# Mutations in an antibody Fv designed against holo-[acyl-carrier-protein] synthase

The target was holo-[acyl-carrier-protein] synthase from unclassified Elusimicrobiota.

Target sequence: MKGIGIDIVEVARIERLARGRRFLEKIFTDDEIRYCGSKKNSAQHYAVRFAAKEAVWKALSSRSPRLAHRDIGVRNSRDGSPRVYIKNRLAAGVLISLTHTKEYAAAFCVAKR

Starting Fv, numbered sequentially along each chain: VH: QVQLVQSGAEVKKPGSSVKVSCKASGGSIRLDTISWVRQAPGQGLEWMGWILLAERKENYAQKFQGRVIITADESSNTAYMELNSLKSEDTAVYYCAKRKMYYDPDDDDDDEDDVPIWGQGTMVTVSS VL: DIVLTQTPLSLPVSLGDQASISCRSSQSLVNSNGKTYLHWYLQKPGQSPKLLIYKVSNRASGVPDRFSGSGSGTDFTLKISRVEAEDLGVYFCSQDSLSAILTFGAGTKLELK

Folding the sequences together gives this model.
């Protein structure tokens, strides 16, 4: 086990930050902004992705200090556990678990390599 | 709208090989599973295998293990199926199918994109 | 291995008849995400399969109201309320609910008496 990251974020905090275009563009890809922005509870969709990106970023920060949050993607799979992608490539050995309530989103990441 | 366009019909001799291509437009093949399925004349559909380029994984039906090779090239957005040691029984229409594996658990929409998208088919005839 | 069993294999009809086709799975097709990826296709001679019903009961774009799908778990049904000449051909069910492996029923030939 080579790194661990955990993050918990208030949905309400992300809702306030997401009103700023510069925050969105710093953290999320254009595709993520289009997707999340199209949803009625967009703040929750942003918060889940933010927590995931933060957890991955923390788990990898010592090995990849130039990693940007927009480089990190996490996708739920109907064929197994969530997948972590760095610049659209599967990050083998990077495991993640995601959860949320109406008020919070949380993610836990383990980098095995 | 995603579309899959396959290479043209082929006539092959027993013992030879065929390589069929499947080019996607309107969406990347990188994050999706590309399956190959065949249908012999007058018969049902038979799954041959799949590839998932983003995870560098492939899976083959036991019947075709050792004879089929499925590959993909991200730069051309094209998947390939090569079937070796052809027999007359391999005469069939060969289809590629693109399957989205990712979903959003917080999204209740039943989307038509949740079903595999098919290529038009490629007739391969194996005869002496 | 998952097996899809269709009945009947041949269904002779008169135009205007109601038609019903069954698809039974050897295992439950409920994915861990709660969805069921069981689909119905129509294949006419010399053509690739065309989607009719996806995820049990959803009509694909352009598919008439006379087509409906139902079922759950292991048992699924496609119904045509009033058969028209354009509906003749081979119907098959397909699933990709438990993995990326595609499974197909043997097909049901809908033909005129």
């Amino acid at each position: 086990m080579k790194g661990i990251g955990i993050d918990i974020v208030e949905v309400a905090r992300i809702e306030r930050l997401a009103r700023g275009r510069r925050f969105l563009e710093k953290i999320f890809t254009d595709d993520e902004i289009r997707y999340c922005g199209s949803k009625k509870n967009s703040a929750q969709h942003y918060a889940v992705r933010f927590a995931a990106k933060e957890a991955v970023w923390k788990a990898l920060s010592s090995r990849s200090p130039r990693l940007a949050h927009r480089d990190i993607g996490v996708r739920n799979s109907r064929d197994g556990s969530p997948r972590v992608y760095i610049k659209n490539r599967l990050a083998a050995g990077v495991l993640i678990s995601l959860t949320h309530t109406k008020e919070y989103a949380a993610a836990f990441c383990v980098a095995k390599r | 709208q995603v579309q899959l366009v396959q290479s043209g019909a082929e006539v092959k001799k027993p013992g030879s090989s065929v390589k069929v291509s499947c080019k996607a437009s309107g969406g990347s093949i990188r994050l999706d599973t590309i399956s190959w399925v065949r249908q012999a004349p007058g018969q049902g559909l038979e799954w041959m295998g799949w590839i998932l380029l983003a995870e560098r994984k492939e899976n083959y039906a036991q019947k075709f293990q050792g004879r089929v090779i499925i590959t993909a090239d991200e730069s051309s957005n094209t998947a390939y199926m090569e079937l070796n040691s052809l027999k007359s029984e391999d005469t069939a229409v060969y289809y590629c199918a693109k399957r989205k594996m990712y979903y959003d658990p917080d999204d209740d929409d039943d989307d038509e994109d949740d079903v595999p998208i098919w290529g038009q088919g490629t007739m391969v005839t194996v005869s002496s | 291995d998952i097996v899809l069993t269709q009945t009947p294999l041949s269904l002779p009809v008169s135009l205007g008849d109601q038609a019903s086709i069954s698809c039974r799975s050897s295992q439950s097709l409920v994915n861990s995400n709660g969805k069921t990826y069981l689909h119905w296709y129509l294949q006419k001679p010399g053509q690739s399969p065309k989607l009719l019903i996806y995820k049990v009961s959803n009509r694909a774009s352009g598919v008439p109201d006379r087509f409906s799908g139902s079922g759950s778990g292991t048992d699924f049904t496609l119904k045509i309320s009033r058969v028209e000449a354009e509906d003749l051909g081979v119907y098959f069910c397909s699933q990709d609910s438990l993995s990326a492996i595609l499974t197909f029923g043997a097909g049901t030939k809908l033909e005129l008496k």

All structures and binding changes were predicted computationally, not measured in the laboratory.

## Design 1: heavy P105D

The predicted consequence of heavy P105D for complex formation was a large loss relative to the starting Fv, which remained the reference. Heavy Pro105, in CDR-H3, had rested against target Asn76, whereas the mutant could not be placed reliably. Aspartate may have loosened the loop while adding charge to an already acidic stretch.

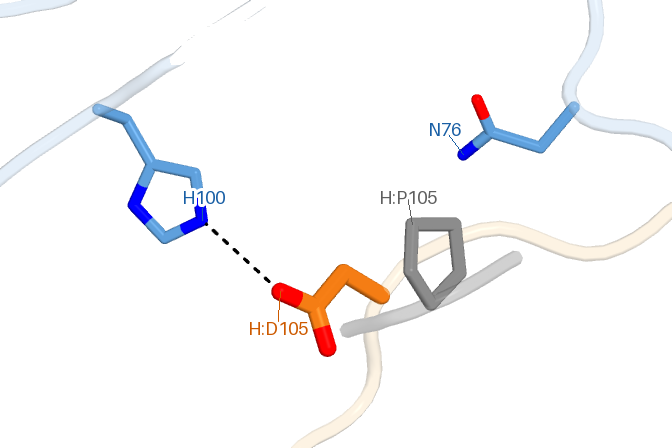
Heavy P105D, with the old side chain in gray, the new one in orange and target Asn76 and His100 in blue. Here and below, any dashes link polar atoms that lie close in one sampled model; some don't hold up in repeat predictions, and the text doesn't count them.

## Design 2: light L98P

For light L98P, predicted binding was sharply down, and the mutation was dropped. Light Leu98, in CDR-L3, had made no persistent target contact, yet the mutant's binding mode was uncertain. Direct contacts did not explain this, although proline may have distorted the loop.

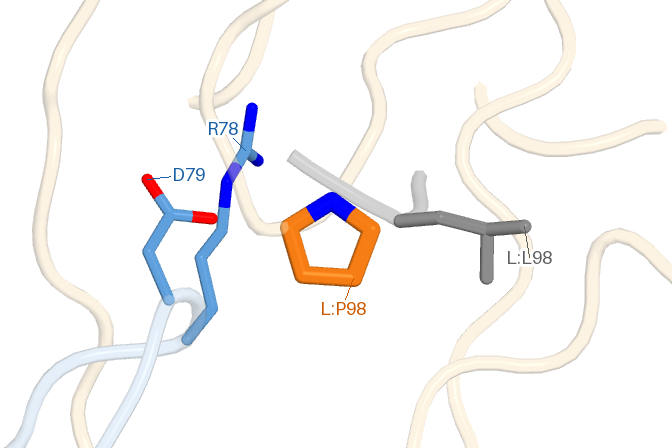
Light L98P, overlaid on the reference pose, with target Arg78 and Asp79.

## Design 3: heavy R99Q

Heavy R99Q moved predicted binding upward, and this design became the reference. Heavy Arg99, in CDR-H3, had formed a salt bridge with target Asp79 but also lain against target Arg78, another positive charge. Neutral glutamine made no lasting target contact, suggesting that relief of repulsion outweighed the lost bridge. Heavy Met101 shifted its packing from target Asp79 to Arg78, heavy Leu31 reached target Asn88, and heavy Ala54 gained a backbone hydrogen bond with target Leu90.

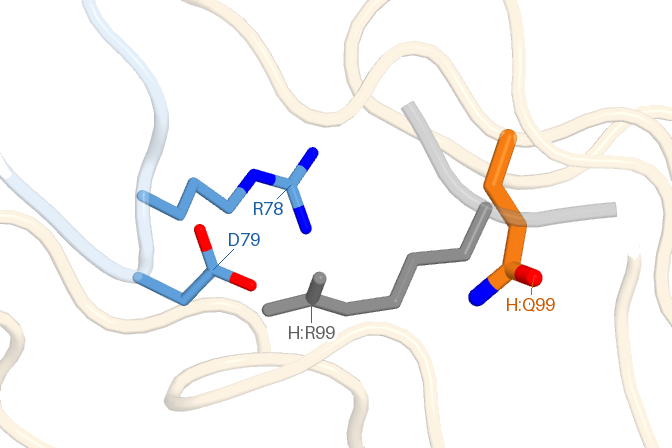
Heavy R99Q with target Arg78 and Asp79.

## Design 4: heavy Y102P

With heavy Y102P, computed affinity worsened greatly, leaving the reference unchanged. Heavy Tyr102, in CDR-H3, had packed against and hydrogen-bonded to target Arg75. Proline instead lay against target Asn76 and bonded to its backbone. Heavy Asp32 gained a salt bridge with target Arg75, but heavy Lys100 and Met101 lost backbone hydrogen bonds to target Arg78, as did heavy Tyr103 with target Asn76. In this background, the new contacts apparently did not compensate.

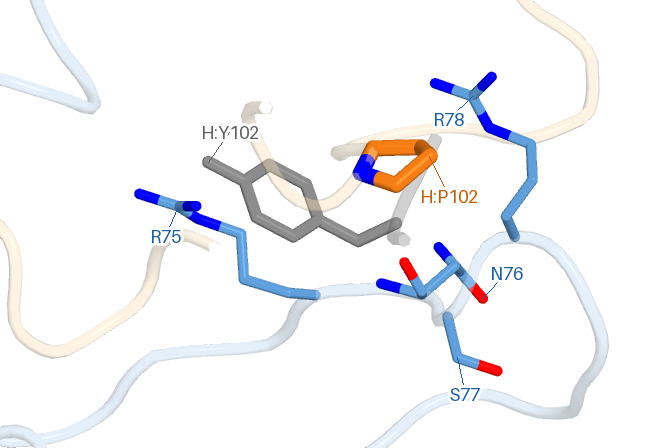
Heavy Y102P with target Arg75, Asn76, Ser77 and Arg78.

## Design 5: light L98P

Retested alongside heavy Gln99, light L98P was predicted to bind less tightly than the reference and was discarded. Light Leu98 had only grazed target Arg78 and Asp79. Proline made a backbone hydrogen bond to that arginine, but the Fv shifted. Despite other new contacts, heavy Ala54 lost its bond to target Leu90 and heavy Glu55 its packing against target Arg83, so the cost may have fallen on CDR-H2.

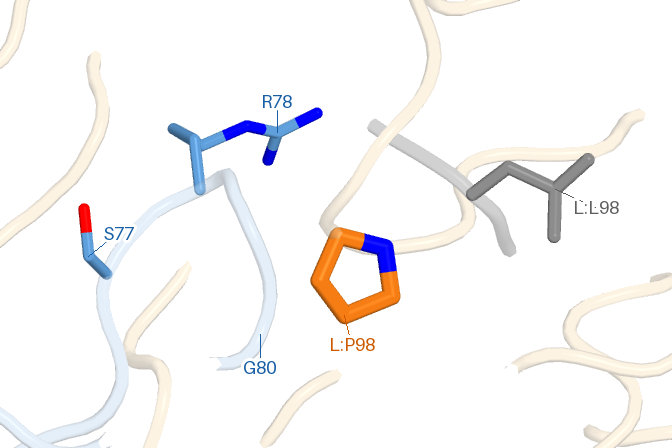
Light L98P, with the reference overlaid on the new pose, near target Ser77, Arg78 and Gly80.

## Design 6: light D96E

Modeling suggested that, upon light D96E, the Fv lost much of its affinity, so the reference stood. Like light Asp96 in CDR-L3, glutamate formed a salt bridge and a backbone hydrogen bond with target Arg78, and it added packing. However, heavy Leu31, Ala54 and Tyr102 lost interactions with target Asn88, Leu90 and Arg75, respectively. Accommodating the extra methylene may have displaced other parts of the interface.

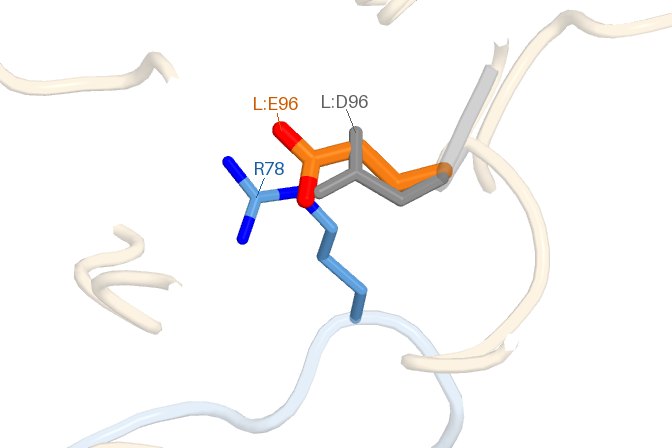
Light D96E, with the reference overlaid on the new pose, beside target Arg78.

## Design 7: heavy M101Q

Heavy M101Q brought a large predicted loss in complex formation and was not kept. Heavy Met101, in CDR-H3, had engaged target Arg78 through packing and a backbone hydrogen bond, but no dependable arrangement emerged with glutamine. A polar amide was probably a poor substitute for methionine against the aliphatic stem of arginine.

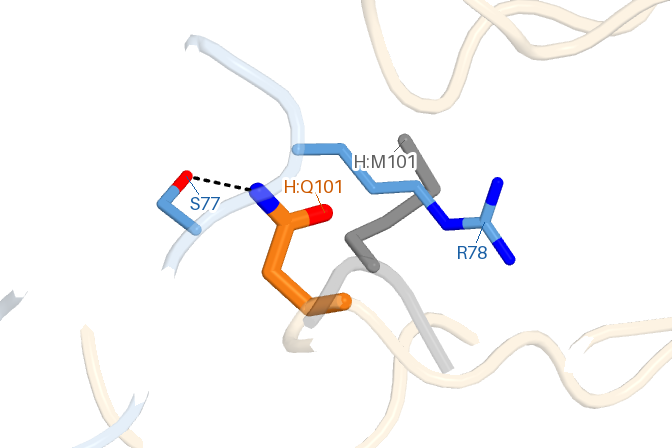
Heavy M101Q with target Ser77 and Arg78.

## Design 8: heavy L31I + light Y37R + light D96E

For heavy L31I + light Y37R + light D96E, predicted binding was far down, and none was retained. Heavy Leu31, in CDR-H1, had contacted target Arg75, Tyr85 and Asn88, whereas isoleucine met target Asp31 and Arg75 in a shifted pose. Light Tyr37, in CDR-L1, and light Asp96 had both held target Arg78, which their replacements scarcely reached. The new arginine may have repelled it, although light D96E alone had already been very costly.

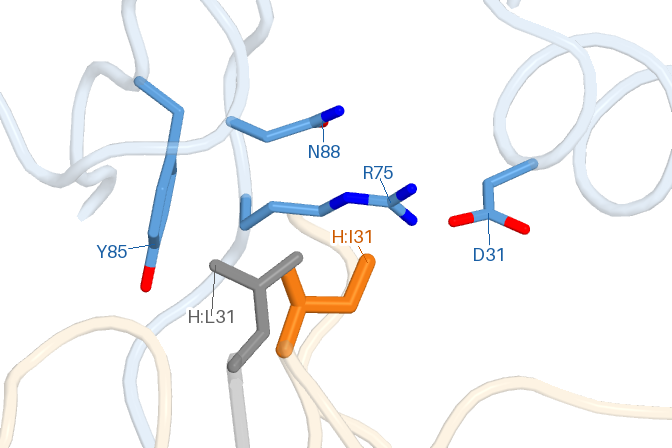
Heavy L31I with target Asp31, Arg75, Tyr85 and Asn88.

## Design 9: light N31T

Light N31T sent predicted binding steeply downward and was dropped. Light Asn31, in CDR-L1, had leaned on target Arg78 and hydrogen-bonded to its backbone. Threonine only brushed that residue, perhaps because its hydroxyl lacked the amide's reach. The Fv moved, and heavy Tyr102 and Asp104 lost hydrogen bonds to target Arg75 and Tyr35, respectively.

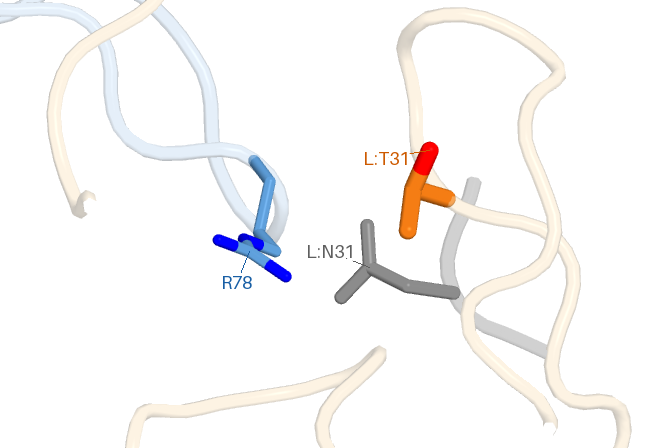
Light N31T with target Arg78.

## Design 10: light S99R

With light S99R, computed affinity worsened greatly, and the reference was retained. Light Ser99, in CDR-L3, had made marginal contact with target Asp79, while arginine skimmed target Arg78 in an altered pose. These faint contacts explained little, though repulsion between the arginines was plausible.

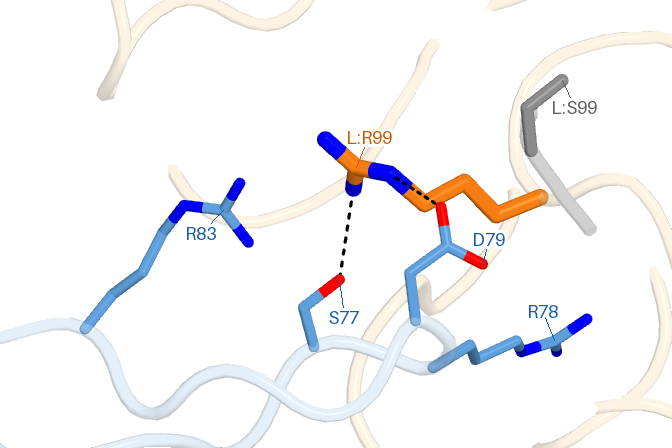
Light S99R with target Ser77, Arg78, Asp79 and Arg83.

## Design 11: heavy R30I + heavy Y102P + light Y37L

Taken together, heavy R30I + heavy Y102P + light Y37L were predicted to tighten binding, and this design became the reference. In CDR-H1, heavy Ile30 kept the packing of Arg30 against target Asn88 without placing a positive charge beside target Arg89. Heavy Pro102 again exchanged target Arg75 for Asn76, and light Leu37 largely gave up the tyrosine's contact with target Arg78.

The Fv repositioned. Heavy Lys100 and Met101 released target Arg78, while the backbones of heavy Gly26 and Ser28 gained hydrogen bonds to target Arg34 and Asp31, respectively. Reduced repulsion may have helped CDR-H1 approach, but no single mutation could be credited. Heavy Y102P, unfavorable alone, was evidently acceptable in this combination.

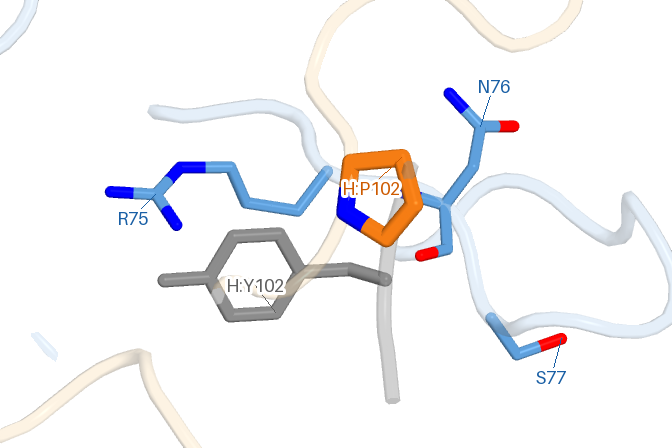
Heavy Y102P with target Arg75, Asn76 and Ser77.

## Design 12: heavy L31F + heavy M101T + light L37Y

Modeling suggested that heavy L31F + heavy M101T + light L37Y cost the Fv much of its affinity, so the reference stood. Heavy Phe31 kept the leucine's partners, and the restored light Tyr37 found no stable contact. Heavy Met101 had packed against target Arg75 and Ser77, whereas the shorter threonine hardly reached the target. The hydrogen bonds from heavy Gly26 and Ser28 also disappeared. Lost methionine packing or added CDR-H1 bulk could have contributed, but these were not separated.

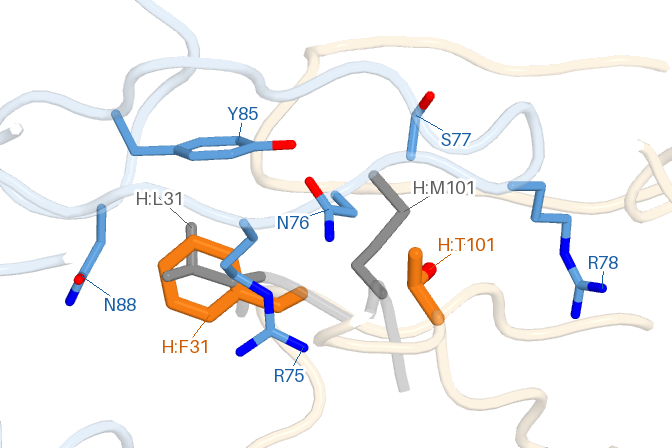
Heavy L31F + heavy M101T with target Arg75, Asn76, Ser77, Arg78, Tyr85 and Asn88.

## Design 13: heavy I30L + heavy P102H + light D96E

The predicted consequence of heavy I30L + heavy P102H + light D96E was a large loss in complex formation, and the set was discarded. Heavy Leu30 still touched target Asn88, and light Glu96 preserved the salt bridge with target Arg78. Heavy His102 lay against target Tyr35 and Arg75, forfeiting proline's backbone bond with target Asn76, while heavy Gly26 and Ser28 lost their hydrogen bonds. These losses probably mattered, but the responsible mutation was not isolated.

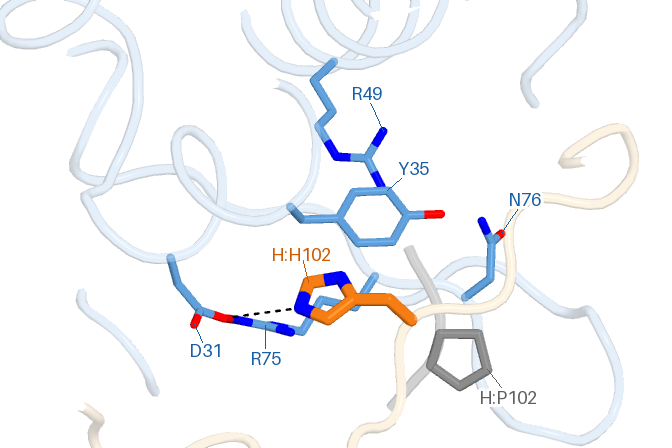
Heavy P102H with target Asp31, Tyr35, Arg49, Arg75 and Asn76.

## Design 14: heavy P105D

For heavy P105D in the current reference, predicted binding was down, and proline was kept. Aspartate contacted target His45 instead of Asn76. Heavy Met101 lost its packing against target Arg75, and heavy Tyr103 lost packing against target Glu32 and a backbone bond to target Arg49. As in design 1, this suggested that the rigid proline helped organize CDR-H3.

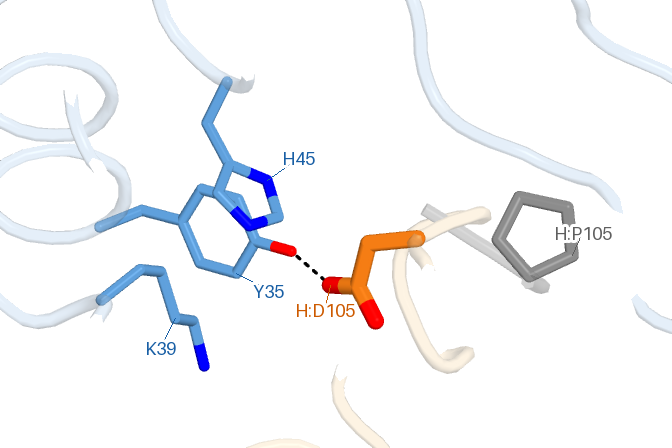
Heavy P105D, with the reference overlaid on the new pose, near target Tyr35, Lys39 and His45.

## Final design: heavy R30I + heavy R99Q + heavy Y102P + light Y37L

Design 11 was the best overall, with a confidently modeled interface and far better predicted binding than the starting Fv.

Final sequence: VH: QVQLVQSGAEVKKPGSSVKVSCKASGGSIILDTISWVRQAPGQGLEWMGWILLAERKENYAQKFQGRVIITADESSNTAYMELNSLKSEDTAVYYCAKQKMPYDPDDDDDDEDDVPIWGQGTMVTVSS VL: DIVLTQTPLSLPVSLGDQASISCRSSQSLVNSNGKTLLHWYLQKPGQSPKLLIYKVSNRASGVPDRFSGSGSGTDFTLKISRVEAEDLGVYFCSQDSLSAILTFGAGTKLELK

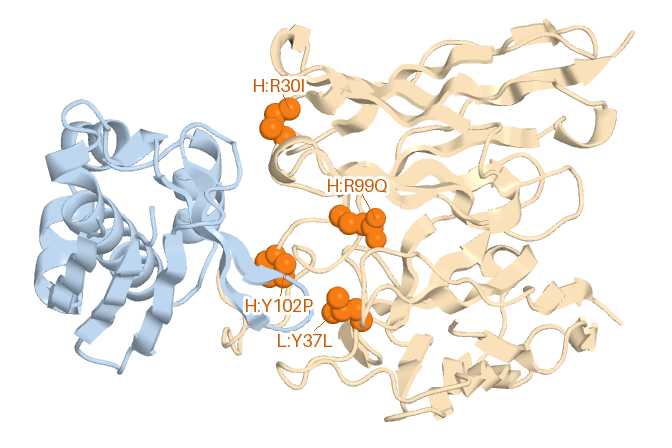
The final complex, with the target in pale blue, the Fv in pale orange and side chains differing from the start as orange spheres.

CDR-H3 carried the center of the modeled interface. Heavy Met101, Pro102, Tyr103 and Pro105 lay along target Arg75 to Ser77, heavy Asp104 paired with target Arg49, and heavy Asp107 and Asp111 with target Lys39. Aliphatic heavy Ile30 and Leu31 together covered target Tyr85 and Asn88. Heavy Asp32, Glu55 and Glu74 formed salt bridges with target Arg75, Arg83 and Arg89, respectively, although none of these heavy-chain acids was varied.

Against this arginine-rich surface, the predictions favored acidic partners and uncharged residues at heavy 30 and 99. They also favored methionine at heavy 101, proline at heavy 105, asparagine at light 31 and the shorter acid, aspartate, at light 96. They disfavored added arginine near target Arg78 and proline at light 98, and supported proline at heavy 102 only alongside its companion mutations.